Scientist: The target is an extracellular protein from Secundilactobacillus, possibly a single domain of it, and the binder is a nanobody.

Target sequence: MNKCVTGLLATSALLGTLTLMPTHVSAATWHNGTPVTLRGKYKGRPLGKERNYSRIYIRQDSAPFYNFWSPMYHGKRSLTGSAMLGIAMDASYKKIGTHTYEINGMDKMDDVNQTMRVYKRGSKIKYTWTHSFKHRAWEYKY

Starting nanobody: DVQLVESGGGLVQPGGSLRLSCAASESVFSDEDMAWYRQGPGEQRELVAVIRPNGATKYADSVKGRFTISRDNAKNMVYLLMSNLRPEDTAVYYCNRPFWGPWGQGTQVTVSS

Predicted structure:
């Protein structure tokens, strides 16, 4: 009788006997697109004299994010500046906790694949490029 | 609030190099994106480079291959190494935490023969 071979089974911590084959379901650990519950437009609260704030747009297959500011010119406030800080394109996601998701995507302008971690509470989210939300602001759906 | 102080600007000839520094008043870099922006006379402020807490970077097309952003979290410093400078790089350069905090006064870079 056949034996599966050695082992290759190769994921890392499996020991013991054996066995077996990768009839492992290839249902992805990651799902295509972004989580439907997260989709929308979000903005942060403006801070400082030039009213720095963020916007992030979670779309079906992407999530671009921006920095906005609105300086005072001659005693008047205006919304005059913005910059795209990045984008997750060709997104995929997984849920990693009750209100927590990871969205993976490519920033094709810089050839960088990255994972954004997102925490949702009602109509607001936080997002981070690390595993920590410390010092991250809330983004409010609008 | 965290204060950011830019330094290292100056007058340089075309083709020259400068390294800009950004010092933060408090240790907040471990979770923060940091960015360099610039503003030429009569122009809107534009993004030059971003560095994320995980080290990933993004550059404006006009500076790719010539500028390098880096960070030293232990020293609360962010740097912009500028090489092969051109007259159109003349601007006040600002360091900022995107989404947070006030802008500093900036540091002037002038590229002129």
């Amino acid at each position: 009788m056949n034996k599966c071979v050695t082992g290759l089974l190769a994921t890392s911590a499996l020991l013991g006997t054996l066995t077996l084959m990768p009839t492992h379901v290839s249902a992805a650990t990651w799902h295509n697109g972004t989580p439907v519950t997260l989709r929308g437009k979000y903005k942060g609260r403006p801070l400082g004299k030039e009213r720095n704030y963020s916007r992030i747009y979670i779309r079906q297959d992407s999530a671009p994010f921006y920095n906005f500011w609105s300086p005072m010119y001659h005693g008047k406030r205006s919304l005059t500046g913005s910059a795209m800080l990045g984008i997750a394109m060709d997104a995929s996601y997984k849920k990693i906790g009750t209100h927590t998701y990871e969205i993976n995507g490519m920033d094709k302008m810089d050839d960088v694949n990255q994972t954004m971690r997102v925490y949702k509470r009602g109509s607001k989210i936080k997002y981070t490029w690390t595993h920590s939300f410390k010092h991250r602001a809330w983004e409010y759906k609008y | 609030d965290v204060q950011l102080v830019e330094s290292g600007g100056g007058l340089v000839q075309p083709g020259g190099s400068l390294r800009l520094s950004c010092a933060a008043s408090e240790s907040v870099f471990s979770d923060e994106d940091m960015a360099w922006y610039r503003q030429g006379p009569g122009e809107q402020r534009e993004l030059v480079a971003v560095i994320r807490p995980n080290g990933a970077t993004k550059y404006a097309d006009s500076v790719k291959g010539r500028f390098t952003i880096s960070r030293d979290n232990a020293k609360n410093m962010v740097y912009l190494l500028m090489s092969n400078l051109r007259p159109e790089d003349t601007a006040v350069y600002y360091c900022n935490r995107p989404f947070w905090g006030p802008w500093g006064q900036g540091t002037q870079v002038t590229v002129s023969s």

With each chain numbered sequentially, where is the site?

Colleague: All structures and binding outcomes here are computed, not measured. The nanobody lies across target strands carrying Phe65, Asn67, Trp69, Leu85 and Trp129, and reaches loops around Asp110 and Arg136. It uses framework residues and all three binding loops, CDR1 to CDR3.

Scientist: What do R52I in CDR2 and F99W in CDR3 do together?

Colleague: They are predicted to impair binding. Originally, Arg52 rests against target Phe65 and Trp129 and hydrogen-bonds to the Leu85 backbone, while Phe99 meets target Tyr53, Ser54, Asn67 and Leu85. The mutant cannot be placed reliably, so its contacts offer no explanation.

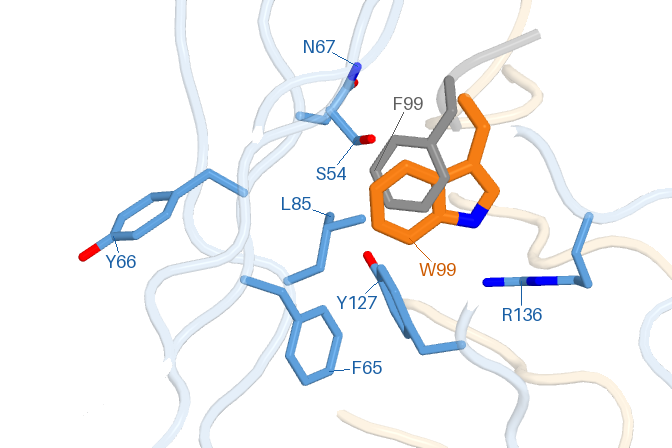
F99W is shown with the old side chain gray, the new one orange, and target residues including Ser54, Asn67 and Leu85 blue. Throughout, dashed lines are the polar contacts of just the one model drawn; the text counts only contacts that most of the models share.

Scientist: And P98W with F99H, both in CDR3?

Colleague: This pair is also predicted to impair binding. It replaces two rings that touch target Asn67 and Leu85, but there is no dependable model of the result, and neither mutation can be singled out. The starting design stays.

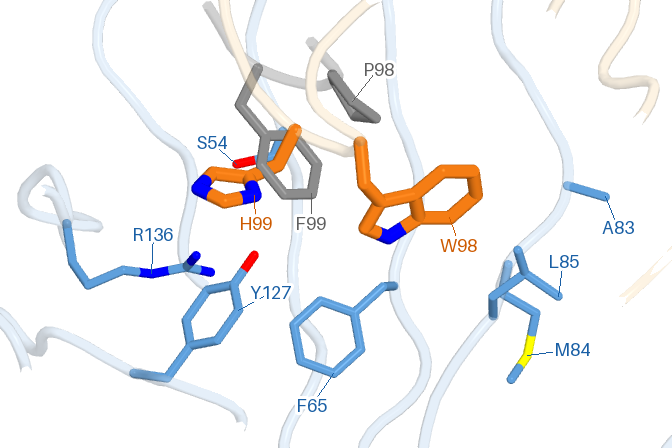
P98W and F99H appear with target Ser54, Phe65 and Leu85.

Scientist: What about T57N in CDR2?

Colleague: Predicted binding is essentially unchanged. Thr57 only grazes target Asp110 and Val112, and asparagine grazes just Asp110, so little seems at stake. The mutation is not kept.

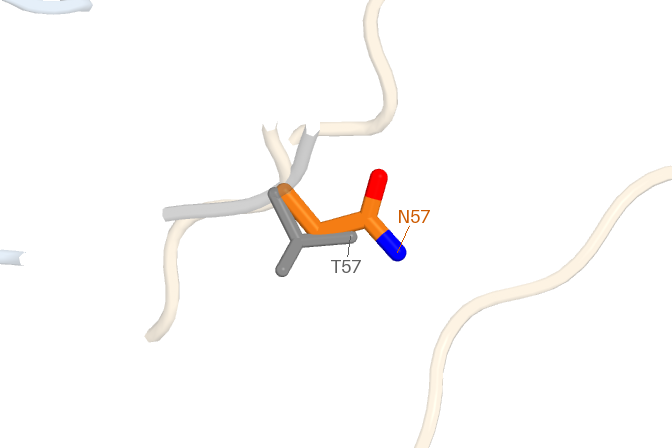
T57N is shown with no target residue close enough to draw.

Scientist: And T57R at the same spot?

Colleague: It too leaves predicted binding about level. Despite its opposite charge, arginine hardly reaches target Asp110 and forms no salt bridge, so Thr57 stays.

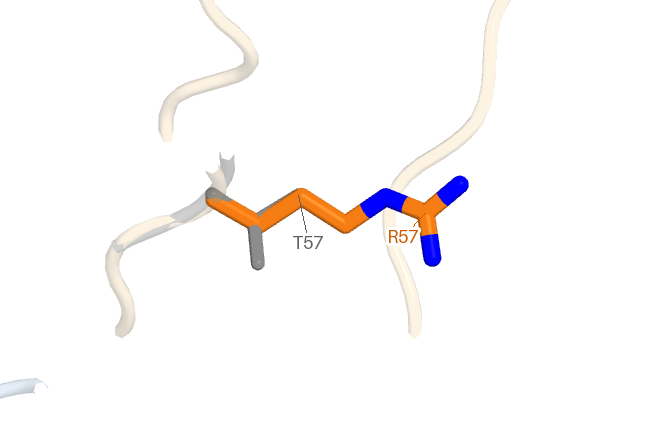
T57R is shown without target residues, none being near enough.

Scientist: How does W100Y in CDR3 fare?

Colleague: It is predicted to improve binding greatly. Tryptophan lies against target Leu47, Arg136 and Ala137. Tyrosine keeps the Leu47 and Ala137 contacts and adds a hydrogen bond to the Ala137 backbone, so a smaller ring with a hydroxyl may suit this spot. Elsewhere, binder Asn96 gains a hydrogen bond to target Asn67, though binder Arg45 loses its salt bridge to target Glu50. This becomes the best design so far.

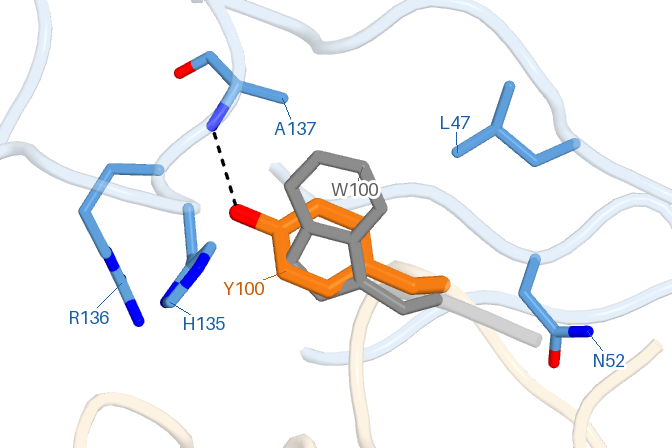
W100Y appears with target Leu47, Arg136 and Ala137.

Scientist: Suppose R52M is added in CDR2.

Colleague: That is predicted to impair binding sharply, and it is dropped. Methionine still touches target Trp129, but loses arginine's contact with Phe65 and its hydrogen bonds to Gln114 and the Leu85 backbone. Binder Lys58 also loses its salt bridge to target Asp110. In this design, apparently too little makes up for those losses.

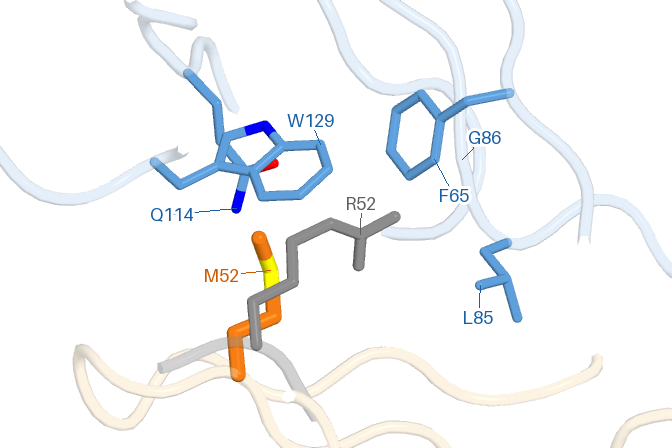
R52M is shown with target Phe65, Leu85, Gln114 and Trp129.

Scientist: What about N54V in CDR2 with F99Q in CDR3?

Colleague: Together they are predicted to impair binding, so neither is kept. Binder position 54 is peripheral with either side chain. Gln99 retains only target Ser54, giving up phenylalanine's packing and backbone hydrogen bonds elsewhere. That is a plausible cause, though the two mutations are not separated.

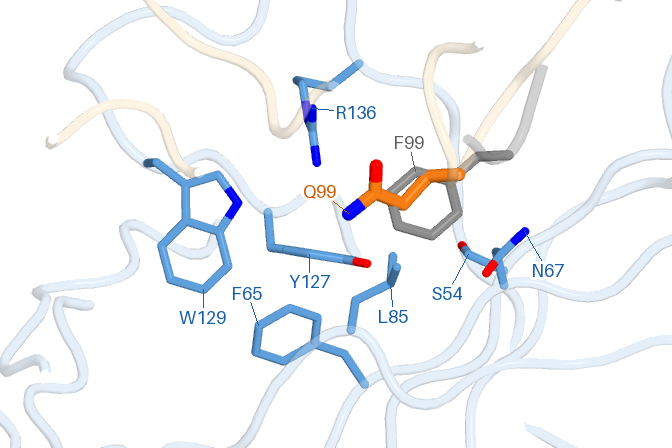
F99Q appears with target Ser54, Asn67 and Leu85.

Scientist: What does E32N do in CDR1?

Colleague: It is predicted to improve binding, and joins W100Y in the best design so far. Both side chains merely brush target His135 and Arg136, so direct contacts don't explain it. The effect may be indirect: the backbone of binder Asp31 gains a hydrogen bond to target Arg136, and Phe99 now touches target Tyr66.

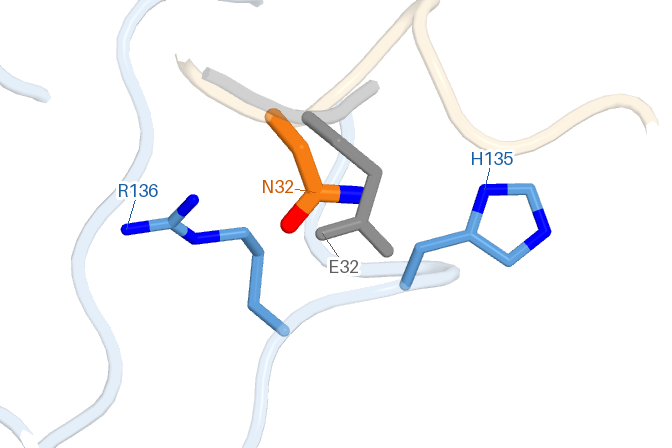
E32N is shown with target His135 and Arg136.

Scientist: And D31Y next door?

Colleague: Little change in binding is predicted. Aspartate's hydrogen bond to target Thr130 gives way to ring packing against Lys134 and His135, while the backbone bond to Arg136 persists. It looks like an even trade, and Asp31 stays.

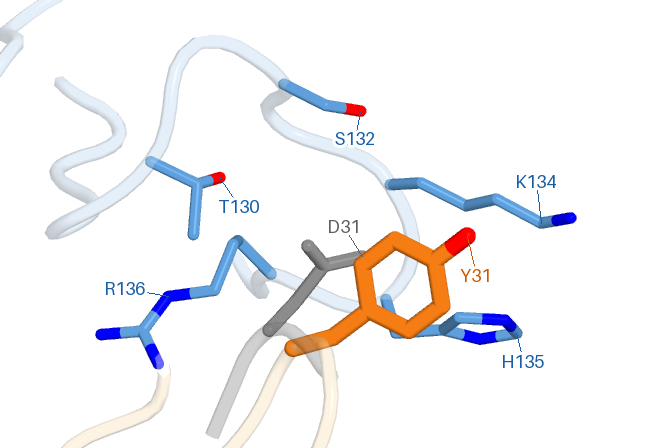
D31Y appears with target Thr130, Lys134, His135 and Arg136.

Scientist: How about P98K in CDR3?

Colleague: The mutation is predicted to impair binding severely. Pro98 sits against target Asn67 and Leu85, and the lysine design yields no trustworthy placement. Proline's compact, rigid ring may help shape the loop, and it is retained.

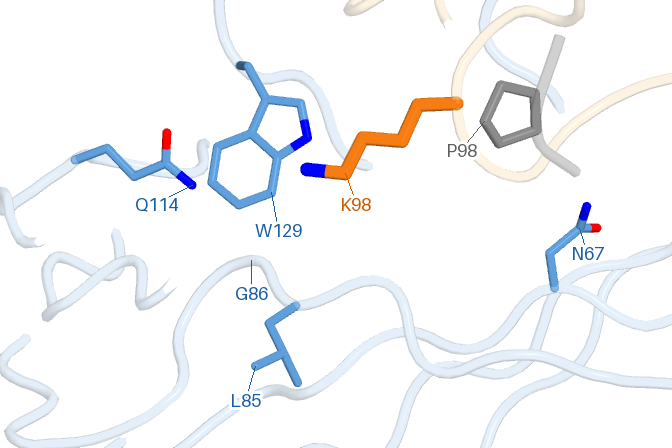
P98K is shown with target Asn67, Leu85 and Trp129.

Scientist: What happens with K58D in CDR2?

Colleague: It is predicted to impair binding greatly. Lys58 touches target Leu85 and forms salt bridges with Asp107 and Asp110. Aspartate instead puts a negative charge beside both acids, probably turning attraction into repulsion. Lysine stays.

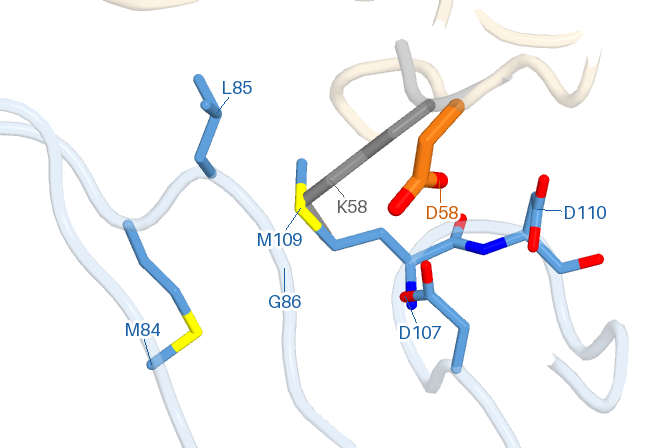
K58D appears with target Leu85, Asp107 and Asp110.

Scientist: And F99K in CDR3?

Colleague: Predicted binding holds about steady. Lysine loses the ring's packing against target Tyr53, Tyr66, Asn67, Leu85 and Tyr127, but keeps the Ser54 contact and its backbone hydrogen bond to Asn67. A new salt bridge to target Glu139 and a hydrogen bond to the Ala137 backbone may compensate, despite the like charge of nearby Arg136. Phe99 is retained.

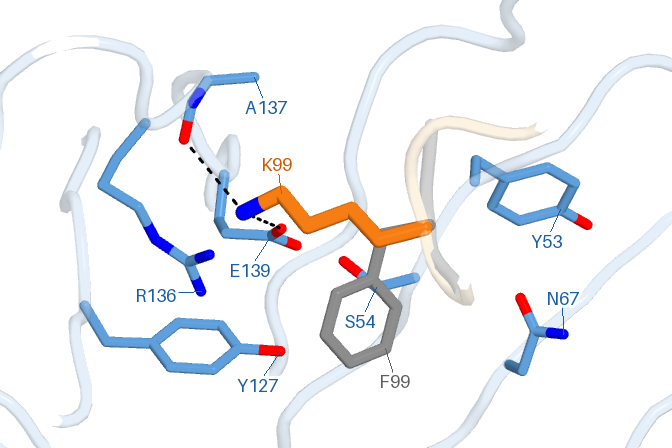
F99K is shown with target Asn67, Arg136, Ala137 and Glu139.

Scientist: What about F99G?

Colleague: That one is predicted to impair binding and is set aside. Glycine loses all of phenylalanine's contacts and makes only a backbone hydrogen bond to target Asn52. Unlike lysine, it has no side chain to find other partners, which may explain the difference.

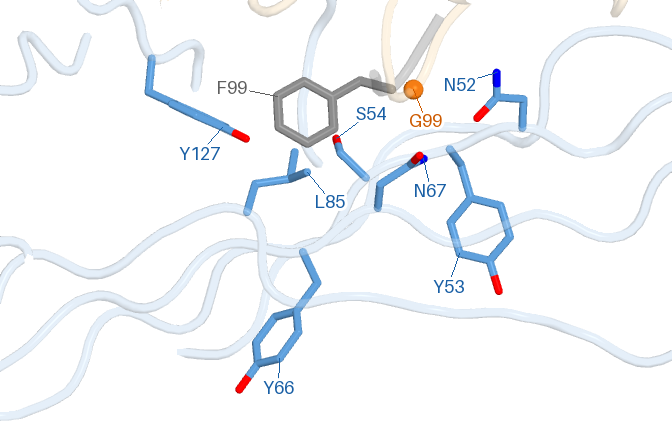
F99G appears with target Asn52, Tyr53, Asn67 and Leu85.

Scientist: How does Y100F, one residue along, compare?

Colleague: Removing the hydroxyl is predicted to impair binding. The ring still lies against target Leu47, Arg136 and Ala137, but the hydrogen bond to the Ala137 backbone disappears, as does the backbone bond between binder Phe99 and target Tyr53. Tryptophan also lacks the Ala137 bond, which supports a role for the hydroxyl. Tyr100 stays.

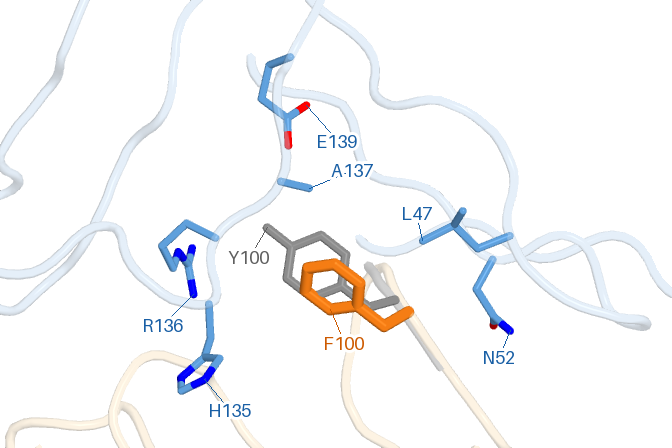
Y100F is shown with target Leu47, Arg136 and Ala137.

Scientist: What do D33I in CDR1 and R52M in CDR2 do together?

Colleague: They are predicted to improve binding, and both enter the best design so far. Asp33 scarcely reaches target Phe65, Leu85 and Trp129, whereas isoleucine settles against all three. Met52 lacks arginine's hydrogen bonds but touches both Phe65 and Trp129.

Since R52M without D33I is predicted to impair binding sharply, its effect seems to depend on its neighbors, with the two nonpolar side chains perhaps covering this hydrophobic patch jointly. No design has D33I alone, so the credit cannot be divided.

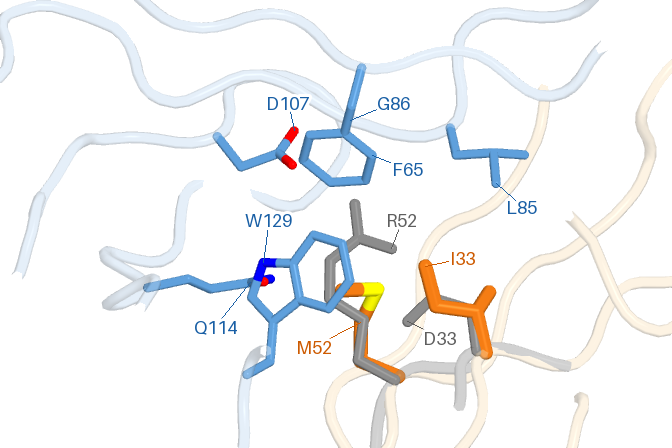
D33I and R52M appear with target Phe65, Leu85 and Trp129.

Scientist: And S30R in CDR1 with F99W in CDR3?

Colleague: The combination is predicted to impair binding and is not kept. Ser30 skims target Thr130, while arginine finds no lasting partner. Trp99 keeps most of phenylalanine's contacts and adds target Arg136 and a bond to the Tyr66 backbone, but loses Trp129 and the backbone pairing with Tyr53. The larger ring may shift the loop, though either mutation could be responsible.

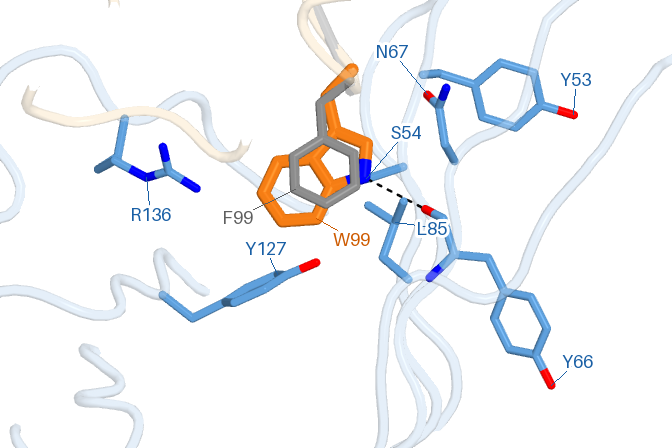
F99W is shown with target Tyr53, Tyr66, Asn67 and Arg136.

Scientist: What about D31E in CDR1?

Colleague: It makes no appreciable difference to predicted binding. In this design Asp31 only brushes target His135 and Arg136. Glutamate hydrogen-bonds to His135 and, through its backbone, to Arg136, yet the added bonds bring no evident gain. Asp31 stays.

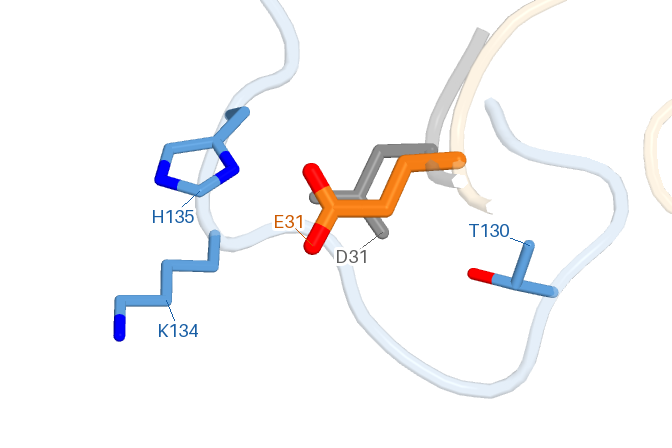
D31E appears with target Thr130, Lys134 and His135.

Scientist: Which design is best overall?

Colleague: The one carrying E32N, D33I, R52M and W100Y. Together these are predicted to improve binding greatly over the start, and the interface is modelled with confidence.

Final nanobody: DVQLVESGGGLVQPGGSLRLSCAASESVFSDNIMAWYRQGPGEQRELVAVIMPNGATKYADSVKGRFTISRDNAKNMVYLLMSNLRPEDTAVYYCNRPFYGPWGQGTQVTVSS

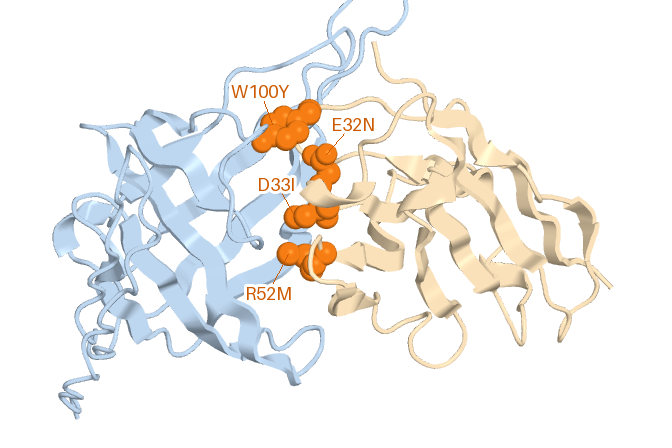
The whole complex shows the target in pale blue and the binder in pale orange, with the E32N, D33I, R52M and W100Y side chains as orange spheres.

Scientist: So what does this target want from a binder?

Colleague: The predictions favor tyrosine at binder position 100, where it both packs and bonds to the backbone of target Ala137. They favor the nonpolar pair Ile33 and Met52 over target Phe65, Leu85 and Trp129, and a positive Lys58 beside target Asp107 and Asp110. In CDR3 they favor Pro98 and a side chain at 99 that engages the target, either phenylalanine through packing or, about equally, lysine through polar contacts. Asparagine is preferred to glutamate at 32, perhaps indirectly. Framework Tyr37, Leu47 and Trp103 also carry the modelled interface, though no design varies them.

The predictions argue against a negative charge at 58, lysine at 98, glycine at 99, losing the hydroxyl at 100, and methionine at 52 while 33 remains aspartate. The substitutions at 31 and 57 make little predicted difference.